Swaps in a nanobody against a PqqD family protein

The target is a PqqD family protein from Armatimonadota.

Target sequence: MRTKSGFVLREVGEGTVLVPTGERVVDMNGMVILNDTAKFIWERLDGSRSAQSIAAELEETFEVTTDQASEDVTDFLAELERLGMLETEDAAD

Starting nanobody, numbered sequentially along the chain: EVQLVESGGGLVQTGDSLRLSCAASGSVPKGSIYAWFRQAPGKQRELVARVIGDLLRLYADFAKVRFTISRDTAKQTVYLQMSSLRPEDTAVYYCAVENGGREYWGQGTQVTVSS

In silico complex, binder last:
Amino acid sequence: MRTKSGFVLREVGEGTVLVPTGERVVDMNGMVILNDTAKFIWERLDGSRSAQSIAAELEETFEVTTDQASEDVTDFLAELERLGMLETEDAAD
Amino acid sequence: EVQLVESGGGLVQTGDSLRLSCAASGSVPKGSIYAWFRQAPGKQRELVARVIGDLLRLYADFAKVRFTISRDTAKQTVYLQMSSLRPEDTAVYYCAVENGGREYWGQGTQVTVSS
């Protein structure tokens, strides 16, 4: 699973902002702020990890339950899909 | 069934701050999405901000610097902290909760910003 290009993370006070760049500036209506958990997940959506693998890393890193880690990854991916920020997974090699 | 009650609206002056609250009654599943919308006279209702769990907050362009959405899970309450208020922020502000494709709306609270 992989995020679309054209977004960068920028640290601000109490969180991390997804900032659109280039052509994405036209597509994005508003500002998206991620907490530390969401930032961790975002950084691992590079096409080399499954959702399950990311959840396992999250569980270990943030000392949360397996169920919480899985739910956080699932919820975050669902929202990224809703916002159109994920690459079409089935079309990618 | 979910019922939503907004509070905290009122008449304020340009530059003031105001905090809106929205308390949900009934059982709200933890995956629910909380949002604030507003509707100015003669305009369409527009998104102000939404929060998905503790993971992600989204703000409309006009709100991204001046408004903050937050939630208190234990009280099933969502807040909208508004700062540097301007006359164009005058509107009825609505709280909404979405879960499983169902939407629940509050009655709205009036915010009026005078110059």

All structures and binding outcomes here come from computed models of the complex, and none is measured.

Trial 1 is D54L/L56D, in the binder's CDR2. The backbone of Asp54 hydrogen bonds to target Asn35, while Leu56 rests against target Val32, Leu34, Phe76 and Glu79. Predicted affinity falls, so the starting design remains the parent sequence, the one on which further swaps are made. The variant has no reliable pose. A carboxylate probably suits Leu56's largely hydrophobic site poorly, though either swap could be responsible.

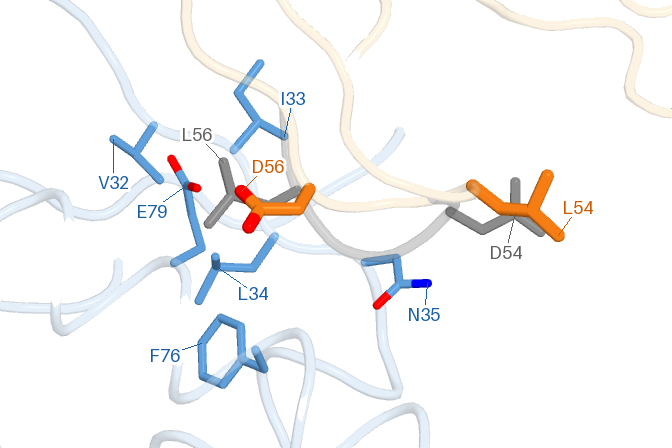
D54L/L56D overlaid on the parent pose, with old side chains in gray, new ones in orange and target residues, including Val32, Leu34, Asn35 and Phe76, in blue. In every panel, a dashed line is a polar contact in that particular model; the text follows the consensus of the predictions, so the two can differ.

Trial 2, D54S, changes only the residue bonded to target Asn35. The result is a predicted loss. The complex is too uncertain to read contacts from, but since serine could make the same backbone bond, the aspartate side chain seems to contribute something more.

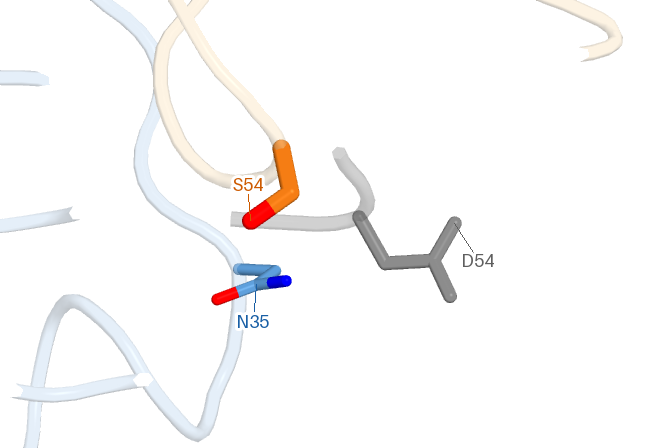
D54S beside target Asn35.

Trial 3 makes E98F in CDR3, where Glu98 just grazes target Arg82. The swap is predicted to be neutral and is not kept. Phe98 finds no lasting partner. Elsewhere, binder Arg50 gains a salt bridge to target Glu79 and binder Lys30 loses one to target Glu71, changes that may cancel.

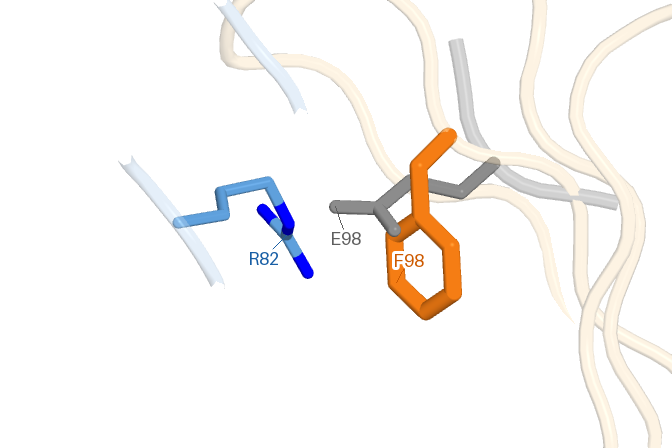
E98F near target Arg82.

Trial 4 applies D54L alone, again at the backbone link to target Asn35. It underperforms in silico. No dependable binding mode emerges, so this half of trial 1 is unfavorable even with Leu56 intact. Leucine may be a poor fit for the local shape of CDR2.

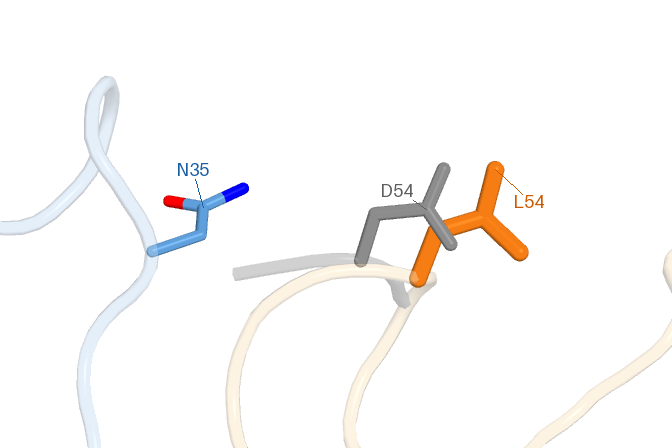
D54L overlaid on the parent pose, with target Asn35.

Trial 5 is L58G/Y59W. Binder Leu58 touches target Val32 and Leu83, and Tyr59 pairs its backbone with target Met31 while leaning on Ile33. The variant is predicted to bind more weakly, and its placement is uncertain. Glycine might loosen the strand, or tryptophan might crowd it; the pair does not separate these effects.

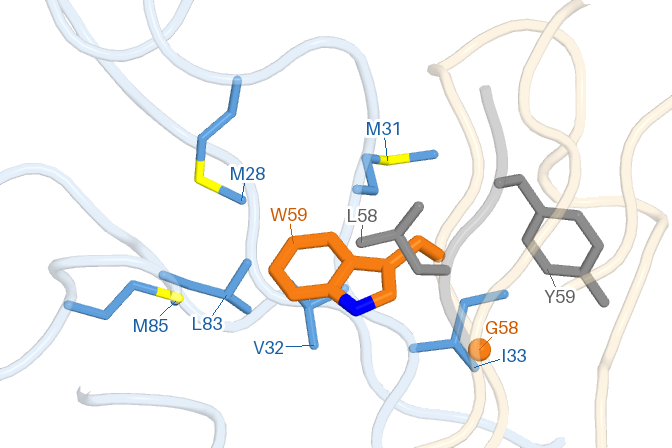
L58G/Y59W with target Met31, Val32, Ile33 and Leu83.

Trial 6, R57F, replaces an arginine that shares a backbone hydrogen bond with target Ile33. The swap is predicted to be deleterious. The nanobody no longer settles into a trustworthy pose. Phenylalanine offers the same backbone groups, so the parent's contact does not explain the result.

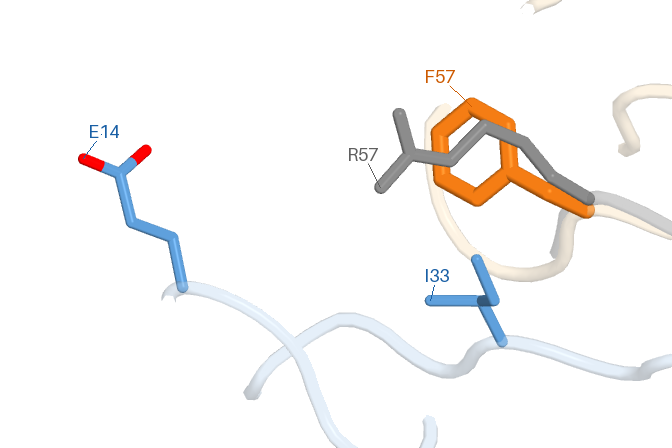
R57F with target Glu14 and Ile33.

Trial 7 makes G31P in CDR1, at a glycine with no regular target contact. Predicted affinity rises, and the swap enters the parent sequence. Pro31 makes no regular contact either, but binder Arg50 gains a salt bridge to target Glu79, while binder Leu58 leaves target Val32. Proline may stiffen the loop in a useful shape. The bridge is an incomplete explanation, since it also appears in the neutral trial 3.

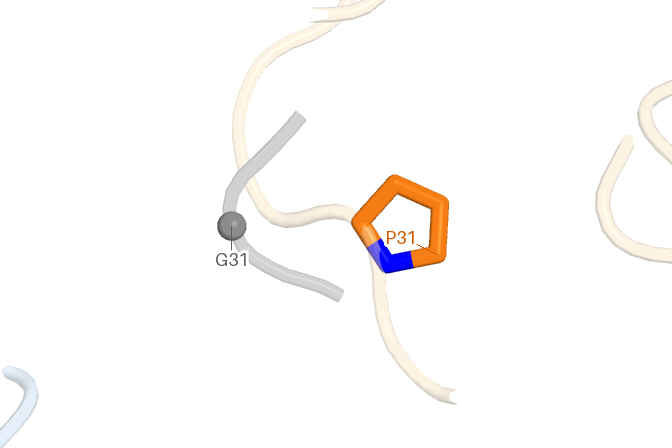
G31P, with no target residue near enough to draw.

Trial 8 is R50N. Binder Arg50 now pairs with target Glu79 but also sits near the like charge of target Arg82. A large predicted loss follows, with no credible pose. The short, neutral asparagine cannot form the salt bridge, which probably matters more than any relief from repulsion.

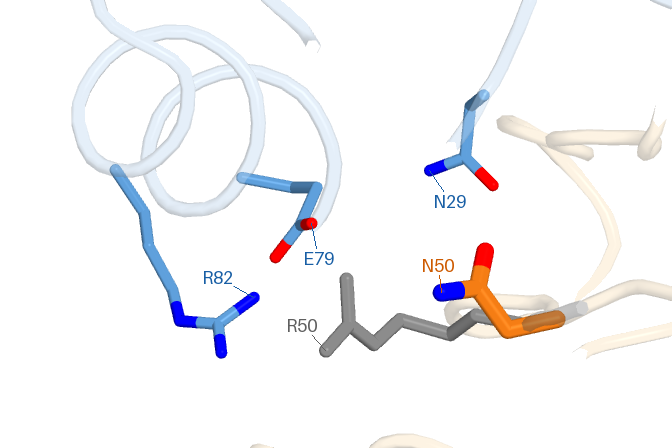
R50N with target Asn29, Glu79 and Arg82.

Trial 9, D54N, puts an amide in place of the carboxylate on the residue bonded to target Asn35. This variant is predicted to bind more weakly. The backbone bond survives, so the contacts do not account for the drop. With leucine, serine and asparagine all falling short, the carboxylate itself seems useful, perhaps in stabilizing the loop.

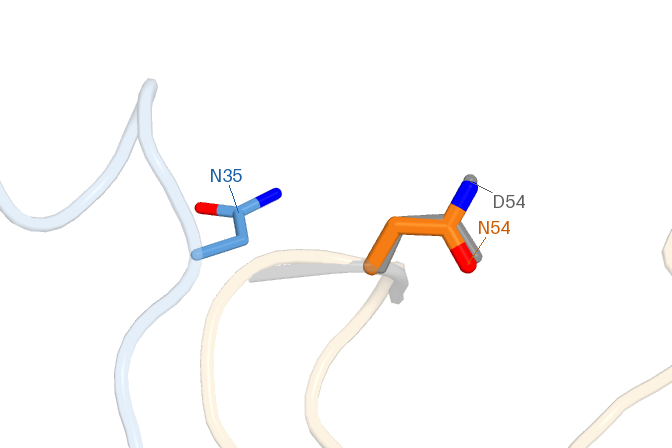
D54N beside target Asn35.

Trial 10 makes S32R in CDR1, where Ser32 only brushes target Asp75. The variant is predicted to bind more tightly and becomes the parent sequence. Arg32 lies against target Glu71 and forms salt bridges with Glu71, Asp72 and Asp75. Its length and positive charge likely let it engage an acidic stretch of helix that serine hardly reaches.

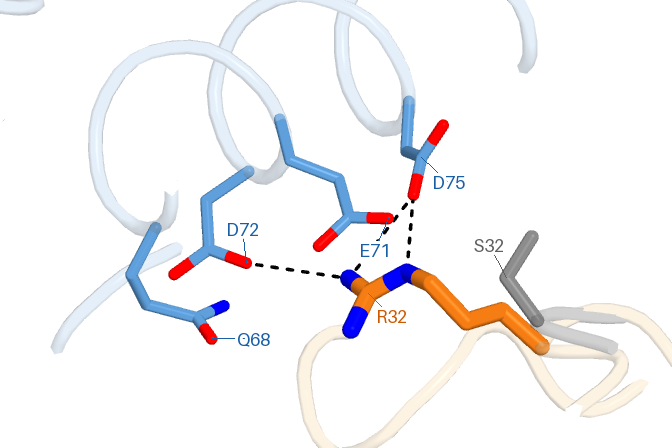
S32R with target Gln68, Glu71, Asp72 and Asp75.

Trial 11 is Y59W/E98L. In this parent, Tyr59 bonds to the backbone of target Met31 and touches Met31 and Ile33, while Glu98 forms a salt bridge with target Arg82. Predicted affinity falls sharply. Trp59 keeps the tyrosine's contacts, but Leu98 only skims Arg82. The lost bridge may contribute, although replacing Glu98 is neutral in trial 3, where the parent lacks that bridge. Tryptophan may also carry a cost that the contacts do not show.

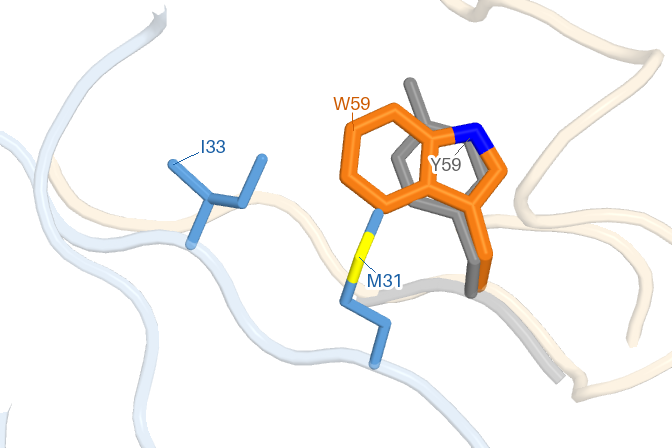
Y59W with target Met31 and Ile33.

Trial 12, L55H, alters a leucine that bonds backbone to backbone with target Asn35 and nestles among target Thr37, Ala38, Asp72 and Phe76. The swap is predicted to be strongly deleterious. The binder cannot be placed reliably. Histidine's flat, polar ring is probably a poor substitute for an aliphatic side chain against these helical residues.

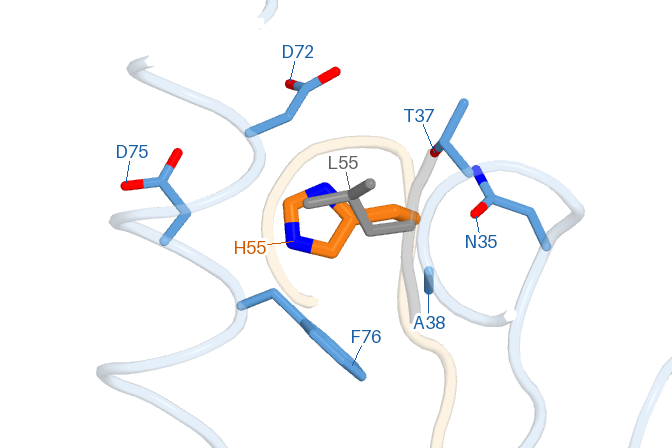
L55H with target Asn35, Thr37, Ala38, Asp72 and Phe76.

Trial 13 makes G53N at a CDR2 glycine that has no persistent target contact. Predicted affinity is essentially unchanged, and the parent sequence stays. Asn53 makes only glancing contact with target Asp72, apparently too little to matter.

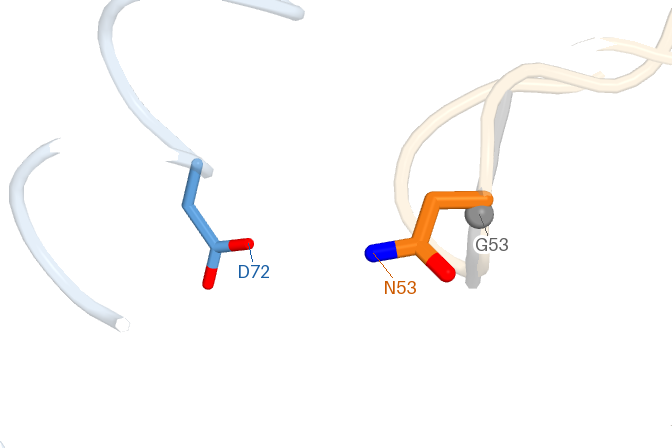
G53N near target Asp72.

Trial 14 is I52V/E103R. Binder Ile52 rests on target Glu79, and Glu103 in CDR3 has no stable partner on the target. The pair outperforms the parent sequence in silico, and both swaps are carried forward. Val52 still touches Glu79, Arg103 makes no lasting contact, and binder Arg50 now also lies against Glu79. The smaller valine may make room for Arg50, or the charge reversal may suit the acidic site. Neither swap can be credited alone.

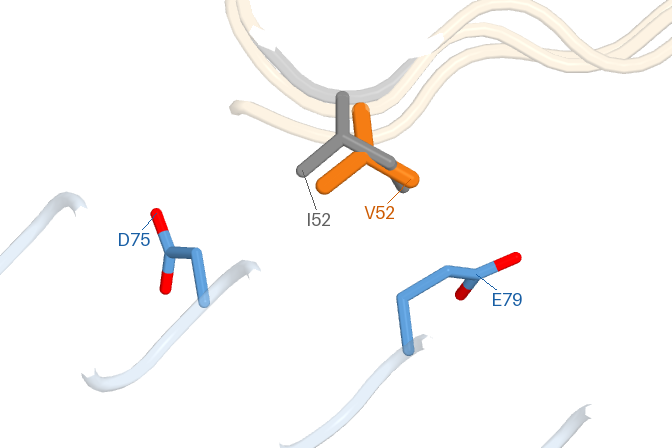
I52V with target Asp75 and Glu79.

Trial 15 is R32F/R57I. Binder Arg32 holds salt bridges to target Glu71, Asp72 and Asp75, and Arg57 has its backbone bond to target Ile33. The variant is predicted to bind far more weakly. Ile57 preserves that bond, but Phe32 disengages. Binder Arg50 stops packing against target Glu79, and binder Asp61 loses its hydrogen bond to the backbone of target Gly30. Target Arg82 gains a bridge to binder Glu98 but has binder Arg103's like charge nearby. Losing the Arg32 bridges is a plausible cause, though R57I may contribute.

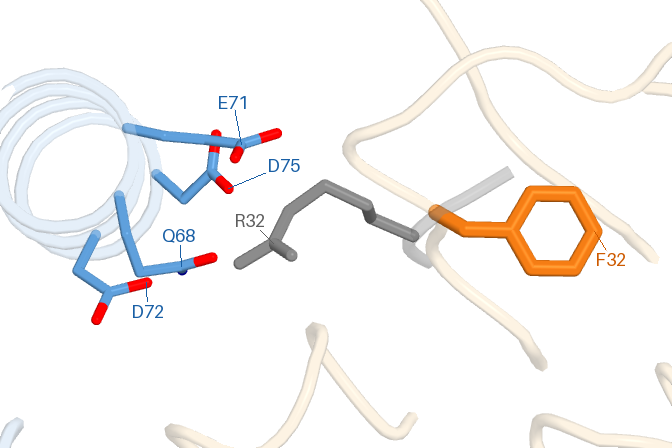
R32F with target Gln68, Glu71, Asp72 and Asp75.

Trial 16 repeats G53N on the updated parent, where Gly53 still lacks a regular contact. It is predicted to be neutral and is set aside. Asn53 hydrogen bonds to target Asp72 and Asp75, while binder Arg32 loses its bridge to Asp72. The two side chains may be competing for the same acidic patch.

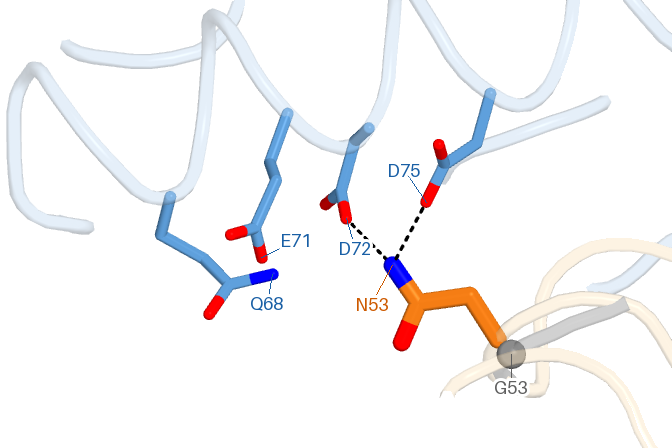
G53N with target Gln68, Glu71, Asp72 and Asp75.

Trial 17 is G53N/E98T, at two positions with no consistent target contact in the parent sequence. The outcome is a predicted loss. Asn53 hydrogen bonds to target Asp75 and Thr98 stays unengaged, while binder Arg32 loses its packing against target Glu71 and its bridges to Glu71 and Asp72. That exchange likely costs more than it returns. Since G53N alone is neutral, E98T or the combination appears responsible.

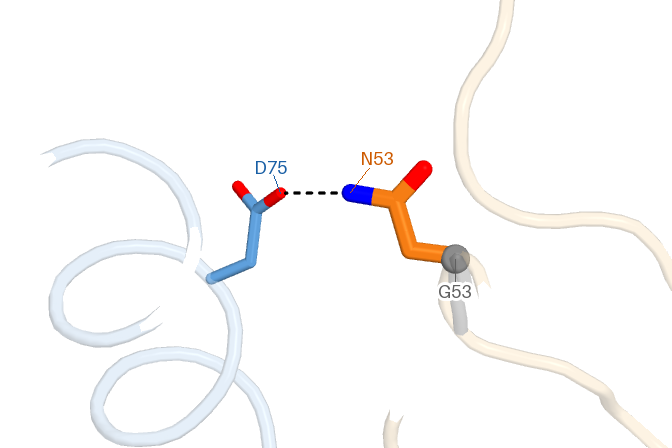
G53N near target Asp75.

The best design overall comes from trial 14 and carries G31P/S32R/I52V/E103R. It shows a large predicted gain over the start, and its interface is modelled with confidence.

Final sequence: EVQLVESGGGLVQTGDSLRLSCAASGSVPKPRIYAWFRQAPGKQRELVARVVGDLLRLYADFAKVRFTISRDTAKQTVYLQMSSLRPEDTAVYYCAVENGGRRYWGQGTQVTVSS

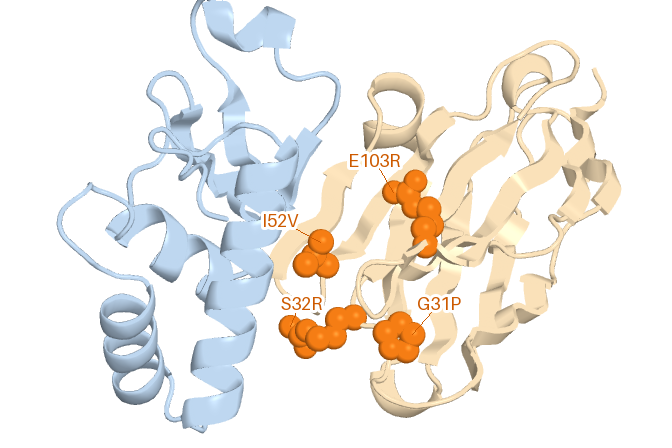
The final complex, with the target in pale blue, the binder in pale orange and the side chains changed by G31P/S32R/I52V/E103R as orange spheres.

The predictions favor a binder whose CDR2 runs along the target's strand, with the backbones of Leu55, Arg57 and Tyr59 bonded to target Asn35, Ile33 and Met31. Binder Leu55 and Leu56 supply aliphatic packing around target Phe76, and framework Asp61 and Lys64 extend the contact over target Asn29 to Met31. Against the acidic helix, the models prefer long, positive side chains: binder Arg32 for target Glu71, Asp72 and Asp75, and binder Arg50 for target Glu79. In supporting roles on the binder, they favor proline at 31, aspartate at 54, and Val52 together with Arg103.

The predictions argue against replacing binder Arg50 with a short neutral residue, putting histidine at 55 or phenylalanine at 57, or giving up Asp54 even for asparagine. Aspartate at 56, glycine at 58 and tryptophan at 59 appear only in unfavorable pairs, so their separate costs are uncertain. New hydrogen bonds from binder position 53 bring no predicted gain when they come at the expense of Arg32's salt bridges.